The starting design is an antibody Fv whose heavy chain (HC) and light chain (LC) close around the tail end of its target, a head-tail connector protein from Brevundimonas.

Target: MVLVTLAQAKAHLRLIEDDEDTYVEGLIAAATEHIETVCGPEFEEASSAQHYAALLMIGQWFDNRDEAVIPPAANALLRPFMLAF

Starting design: VH: EVQLVQSGAEVKKPGASVKVSCKASGYTFTKLAIHWVRQAPGQGLEWIGGILPKSGTTKYRQKFQGRVTMTADTSTSTVYMELSSLRSEDTAVYYCARNNKIYVGGETLFAMDVWGQGTLVTVSS VL: DVQVTQSPSSLSASVGDRVTITCRSSQSLSSYFVFNSLSWYLHKPGKAPQLLIYENSYRFSGVPDRFSGSGSGTDFTLTISSLQPEDFATYYCMQLSYSQTTFGQGTKVEIK

In silico complex, binder last:
Amino acid sequence: MVLVTLAQAKAHLRLIEDDEDTYVEGLIAAATEHIETVCGPEFEEASSAQHYAALLMIGQWFDNRDEAVIPPAANALLRPFMLAF
Amino acid sequence: EVQLVQSGAEVKKPGASVKVSCKASGYTFTKLAIHWVRQAPGQGLEWIGGILPKSGTTKYRQKFQGRVTMTADTSTSTVYMELSSLRSEDTAVYYCARNNKIYVGGETLFAMDVWGQGTLVTVSS
Amino acid sequence: DVQVTQSPSSLSASVGDRVTITCRSSQSLSSYFVFNSLSWYLHKPGKAPQLLIYENSYRFSGVPDRFSGSGSGTDFTLTISSLQPEDFATYYCMQLSYSQTTFGQGTKVEIK
């Protein structure tokens, strides 16, 4: 099980063709790594909230390729799971 | 009523270890992190580290890495902080504090709202 | 590691004065990339620290209206709008992140 599949990310981005598969796979990896880092032991591949946060991040980055911005809504979904030492 | 109750004062010699306990009540122990903070005489507050009781995950300030160990016993709702190789500079009041999750407008906010009463540890020859 | 610096280290003021204390983070981290939470504590000798403000600007339950917090990014301010005799204490800001917690060095507020 993975947090976001390529098919799920493409559906979210409304992509039909395979031209950008490698780029989208990079976005999935980056979003997953970020969520793993900020959630730590609370990271869960089956979590709906973490899944949707990842999709929001992927969408933002896909549409804004020069910006490394995490959407406020993604942060809101993640805060219950975040490490807060 | 939420409470954190700490063990009593300790007097130790240089080179020894001390283990301070912090017993939680009035909330679900496994849901919230516990931090340890100290204040040496004439000094400010200093974060030592913290523990997530459910997973046992810890983070320590680098200065204490290798000398501090934090553990949690979920059956007694108690966190322990052990500091080894004590020096006179470790003389301080040690506090535990919980990091609460407060939900406001769909947001999860964090607040260290409840503190233990403090435990004086004195290290002297 | 993130360092947090308070200013001033101490101040003297009269009852009724407006007091401001500032807290500055050594790193300018955007909320877009890193979880960041700043809080303010009051600490009196012989007592545990008391929470005043959490998450930059939220007043904790039971804290008087004269206390307010503001700021974002690297610069944060605690304001006491009208200093009272019971406000004589040392004040600390604290920055909480997903990886570490850092206290400022403290600001001692003394009544003239």

Every structure and binding outcome here is predicted, with nothing measured. Numbering runs sequentially along each chain, and residues without an HC or LC label belong to the target.

Both chains surround A84 and F85, with HC H35, HC N99 and LC T101 hydrogen bonding to that stretch of backbone. LC E55 forms a salt bridge with R79, while LC Y32 rests on V69 and LC Y98 on T37.

## Mutant 1

Problem: Briefly, what do LC Y98H and LC Q100G do to binding?

Solution: Essentially nothing, as predicted. The histidine trades T37 for V38 and L83, and the glycine gains a backbone hydrogen bond with F85. The starting design remains the current lead.

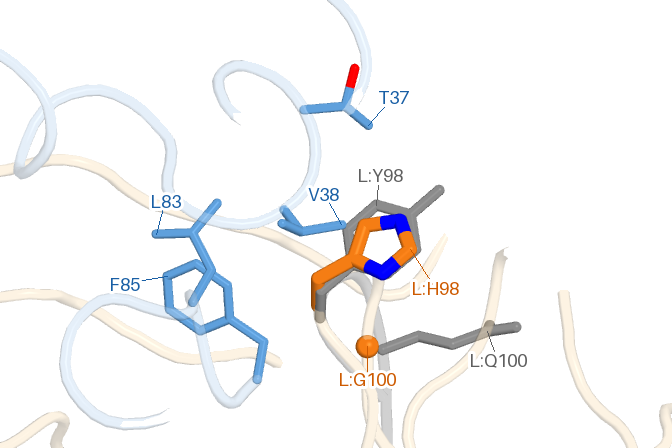
LC Y98H and LC Q100G near T37, V38, L83 and F85, with old side chains gray, new ones orange and target residues blue. In every panel, a dashed line is a polar contact in that particular model; a bond that most other predictions lack is treated as absent in the text.

## Mutant 2

Problem: Would HC A33I and LC Y98H make the antibody bind any differently?

Solution: Yes, more strongly in the prediction, and both carry forward. Alanine only grazes A84, whereas isoleucine reaches across the hydrophobic L83, A84 and F85. The histidine touches T37 and V38. Since it also appears in the neutral first mutant, isoleucine is the likelier contributor.

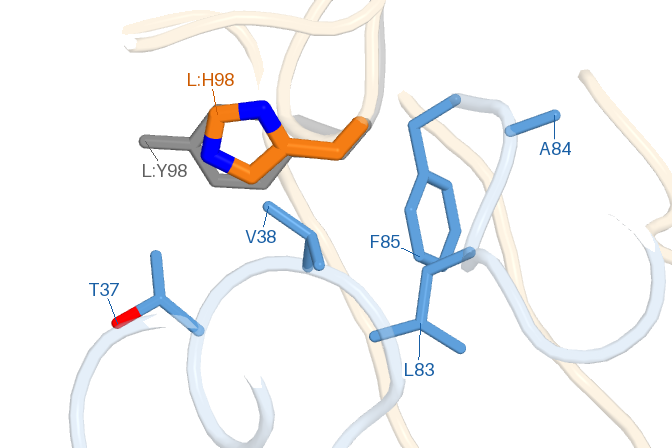
LC Y98H with T37, V38 and L83.

## Mutant 3

Problem: Should HC E107Y, LC Y32S and LC T101S be considered a downgrade?

Solution: No, a predicted upgrade, and all join the current lead. Unlike the idle glutamate, HC Y107 lies against A76 and R79 and hydrogen bonds to the latter. LC S32 gives up A68 and V69 but hydrogen bonds with I70 and N75, perhaps making room for LC F33, which now meets W61, V69 and I70. LC S101 preserves threonine's bonds to F85.

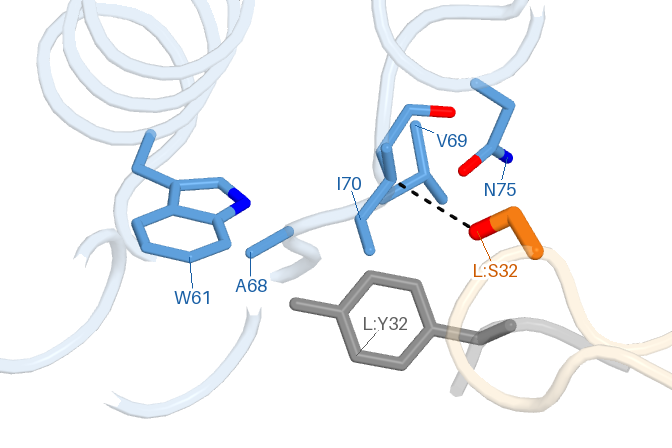
LC Y32S with V69, I70 and N75.

## Mutant 4

Problem: Do HC T108W and LC S101D disrupt association?

Solution: Yes, predicted association is severely disrupted. Tryptophan keeps the backbone bond to R79 but no longer nestles against it, and neighboring HC Y107 loses its hydrogen bond there. Aspartate, lacking serine's donor hydroxyl, loses the side-chain bond to F85.

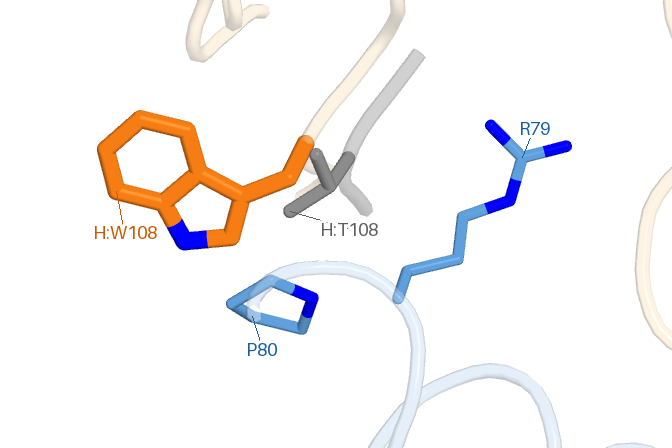
HC T108W beside R79 and P80.

## Mutant 5

Problem: In short, how do HC I33F, HC G50L, LC S32N and LC H98L affect binding?

Solution: They greatly impair predicted binding. No reliable pose emerges, so the new contacts are unknown. Larger side chains at HC 33 and HC 50 may crowd F85.

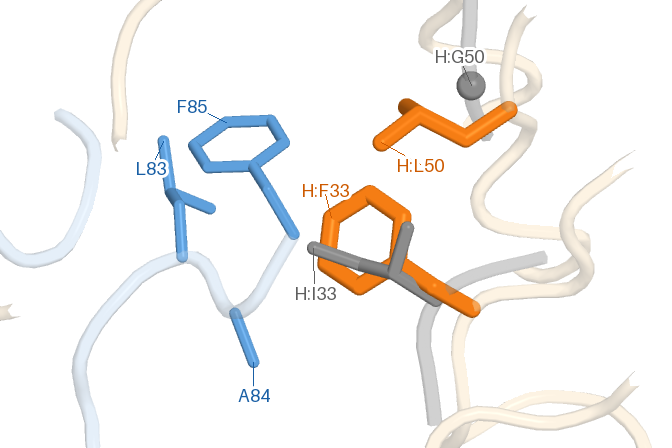
HC I33F and HC G50L with L83, A84 and F85.

## Mutant 6

Problem: Would HC Y107Q, LC E55Q and LC H98I change how the antibody binds?

Solution: Yes, it is expected to bind far more weakly. HC Q107 lets go of A76 and R79, and neutral LC Q55 cannot keep the salt bridge. The isoleucine swaps T37 for L83. A looser hold on R79 is a plausible cause.

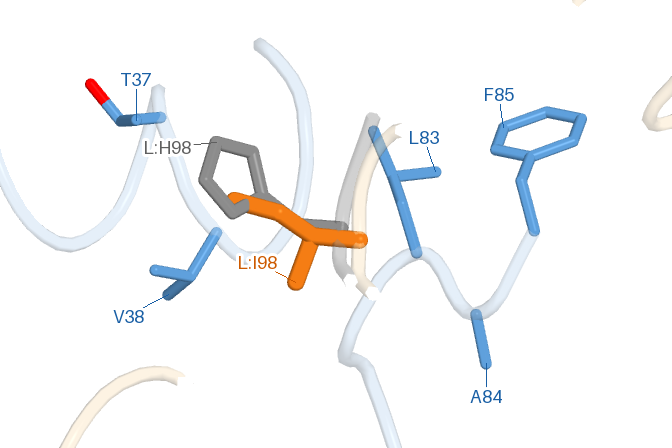
LC H98I with T37, V38 and L83.

## Mutant 7

Problem: Are HC I33V, LC S32Y and LC Q100G a step down from the current lead?

Solution: Yes, a predicted downgrade. The shorter valine keeps F85 but misses L83 and A84. Tyrosine loses serine's bonds to I70 and N75, and LC F33 slips off W61, A68 and V69. LC 100 stays marginal.

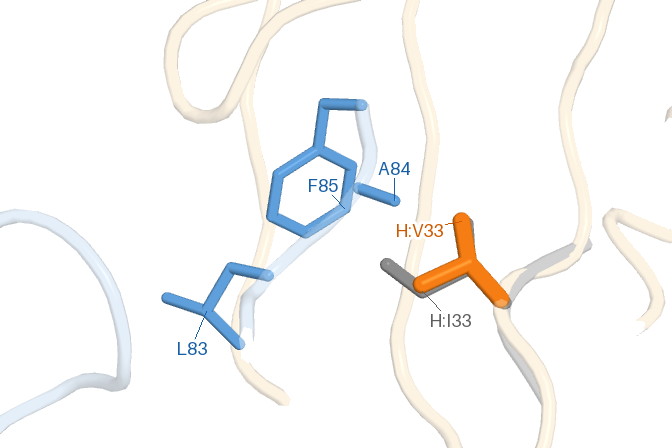
HC I33V beside L83, A84 and F85.

## Mutant 8

Problem: Do HC I51T, HC K101F and HC F110M disturb association?

Solution: Yes, modelled association suffers. Phenylalanine touches P80 but cannot donate lysine's hydrogen bond to its backbone. Methionine moves from A84 to R79 and M82, while HC 51 still only skims F85. HC N99 and HC Y107 also lose hydrogen bonds.

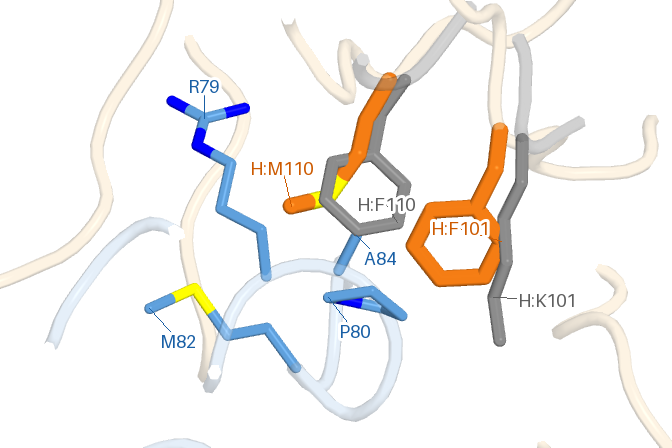
HC F110M and HC K101F with R79, P80, M82 and A84.

## Mutant 9

Problem: Briefly, what do LC H98Y and LC S101T mean for binding?

Solution: They impair it in the prediction. Both reversions keep the same partners, so their own contacts don't explain the drop. Elsewhere, HC Y107 leaves R79 and LC F33 leaves V69.

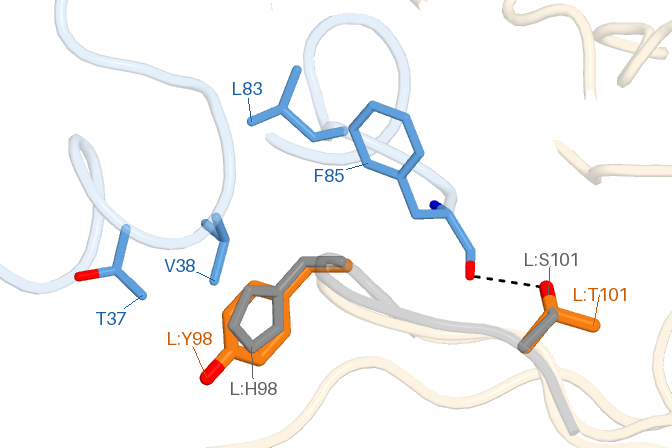
LC H98Y and LC S101T with T37, V38 and F85.

## Mutant 10

Problem: Would HC Y103L, LC S30D, LC V34F and LC S99D leave binding any different?

Solution: Yes, computed binding is stronger, and this becomes the current lead. Where valine has no lasting partner, LC F34 covers H34 and V38. LC F33 leaves W61 but gains packing and a backbone hydrogen bond with H34. The other replacements hardly meet the target, which points toward the new ring without proving it responsible.

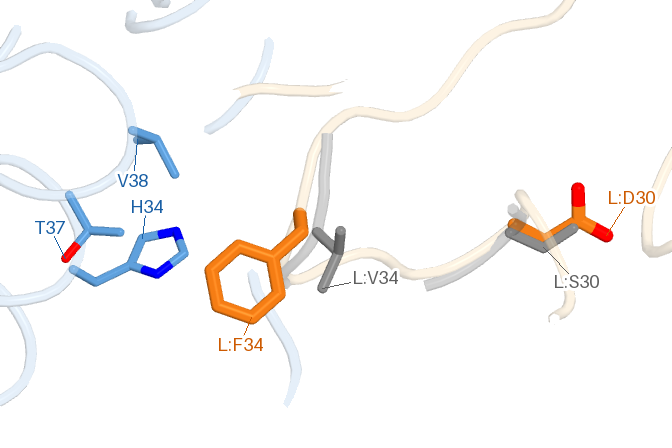
LC V34F and LC S30D with H34, T37 and V38.

## Mutant 11

Problem: Should we count HC L109Y, LC F33P, LC S97G and LC Q100G as a downgrade?

Solution: Yes, a large predicted one. Proline lacks both an aromatic ring and a backbone NH, which may be why LC 33 loses its bond to H34 and its packing from A68 to I70. LC S32 also loses its bond to I70. Contacts at the other replaced positions change little.

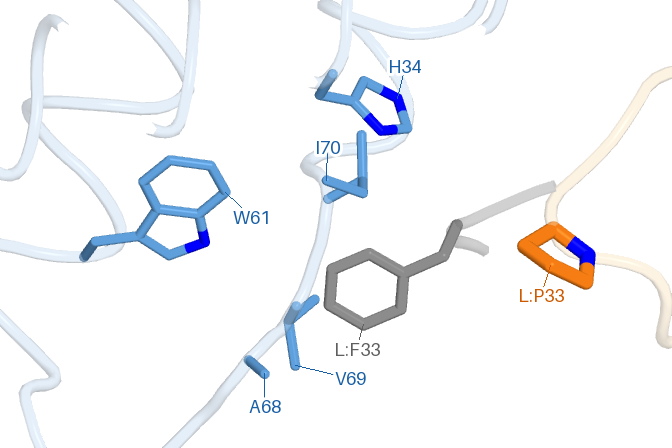
LC F33P with H34, A68, V69 and I70.

## Mutant 12

Problem: Do HC I51V, LC F33Y and LC E55P disrupt association?

Solution: Yes, predicted association falls sharply, leaving no trustworthy pose to inspect. Proline cannot form the R79 salt bridge and might distort its loop, though the other replacements cannot be cleared.

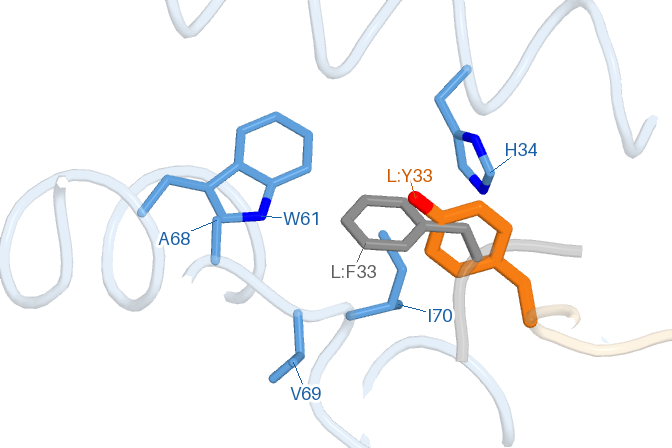
LC F33Y overlaid on the current lead's pose, with H34, W61 and V69.

## Mutant 13

Problem: Put simply, what do HC I33M, HC G50Y and LC F33W do to binding?

Solution: They badly impair modelled binding, and the pose is too uncertain to read. As in mutant 5, bulk replaces a glycine beside F85, so crowding is a reasonable suspicion.

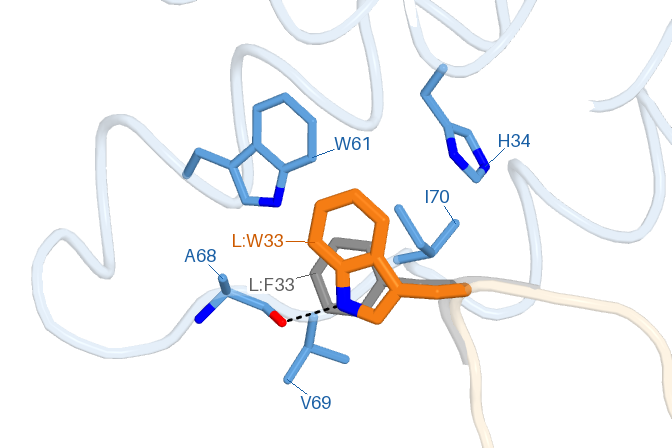
LC F33W with H34, W61 and I70.

## Mutant 14

Problem: Would the antibody bind differently with HC H35I, HC Y107D, HC T108W and LC S101I?

Solution: Yes, more weakly, by prediction. Both isoleucines touch F85 but forfeit their predecessors' hydrogen bonds to the A84 and F85 backbone. Aspartate loses A76 and R79 despite a charge that suits arginine. Tryptophan retains threonine's contacts here.

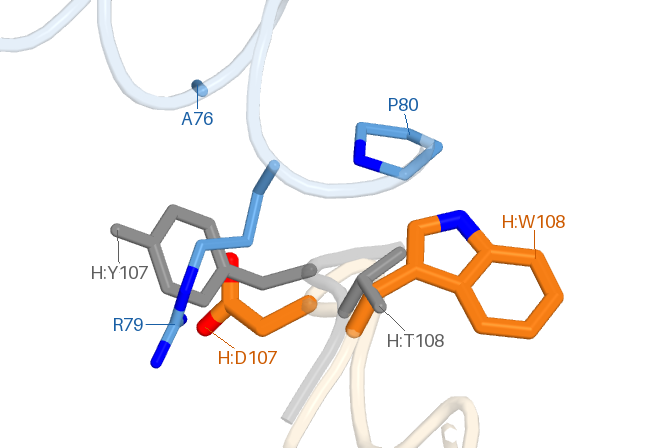
HC T108W and HC Y107D with A76, R79 and P80.

## Mutant 15

Problem: Is HC G50K with LC S101N a downgrade from the current lead?

Solution: Yes, a steep predicted downgrade, with no dependable pose. Both original residues sit by F85, and serine hydrogen bonds to it. Every mutant enlarging HC 50 loses its pose, suggesting little spare room, although none changes that position alone.

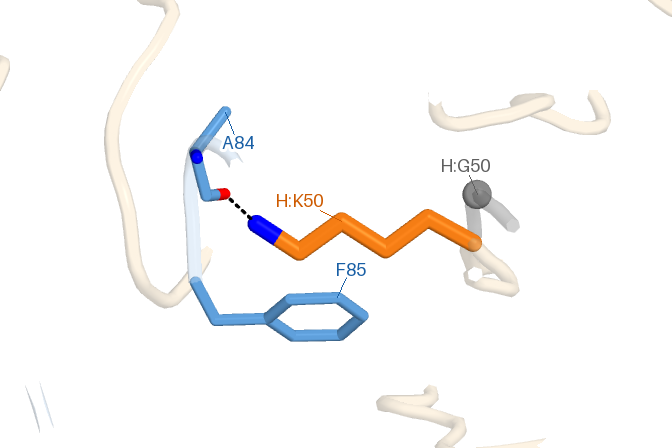
HC G50K with A84 and F85.

## Mutant 16

Problem: Do LC N36S and LC Q100G interfere with association?

Solution: No, predicted association is about the same, and the current lead stays. Neither position engages the target much before or after. Elsewhere, LC H98 gains hydrogen bonds to T37 and L83, while HC H35 loses its bond to A84.

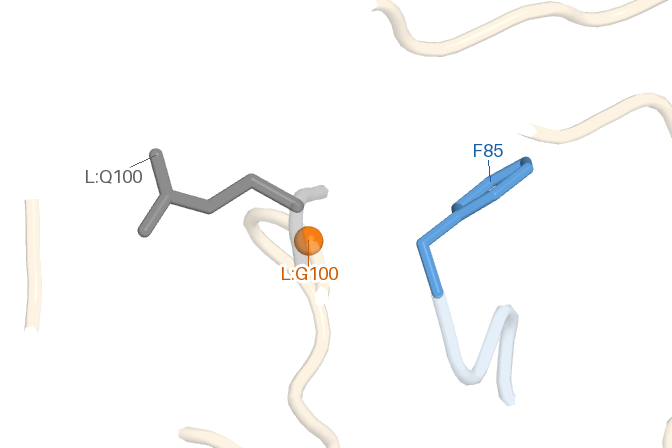
LC Q100G beside F85.

## Mutant 17

Problem: Briefly, how do HC L109R, LC F33W and LC Q100G affect binding?

Solution: They improve predicted binding, and all are kept. Tryptophan retains phenylalanine's contacts and adds W61, while HC K54 gains a salt bridge with E42. These gains may outweigh placing HC R109 near the like-charged R79, which leucine merely brushes. LC 100 remains peripheral.

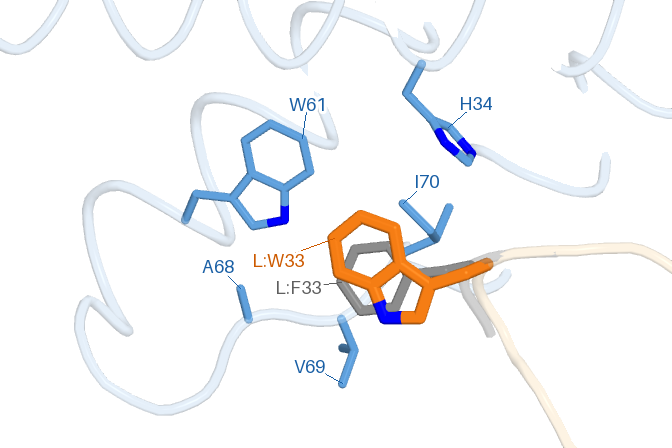
LC F33W with H34, W61, A68, V69 and I70.

## What this target wants

Mutant 17 is the best design overall, predicted to bind far better than the start.

Final design: VH: EVQLVQSGAEVKKPGASVKVSCKASGYTFTKLIIHWVRQAPGQGLEWIGGILPKSGTTKYRQKFQGRVTMTADTSTSTVYMELSSLRSEDTAVYYCARNNKILVGGYTRFAMDVWGQGTLVTVSS VL: DVQVTQSPSSLSASVGDRVTITCRSSQSLDSSWFFNSLSWYLHKPGKAPQLLIYENSYRFSGVPDRFSGSGSGTDFTLTISSLQPEDFATYYCMQLSHDGSTFGQGTKVEIK

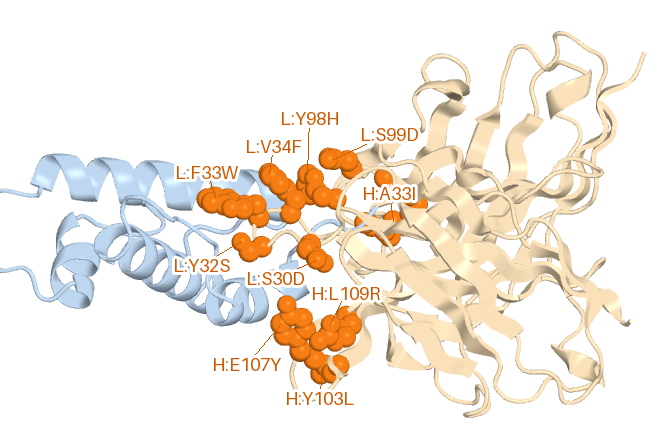
The final complex, with the target pale blue, the binder pale orange and side chains that differ from the start as orange spheres.

At L83 to F85, the predictions favor hydrophobic cover from HC I33 and LC L96, plus polar partners for the target's backbone, such as HC N99 and the small LC S101. Around R79 and P80, they favor an acid at LC 55, tyrosine at HC 107, a compact threonine at HC 108 and a donor such as lysine at HC 101. Across H34, V38, W61 and A68 to I70, they favor a small serine at LC 32 followed by aromatic rings at LC 33 and LC 34.

They disfavor bulk at HC 50, proline at LC 33, and replacements that strip R79 of its partners. Because every mutant combines replacements, each single-position preference remains an inference.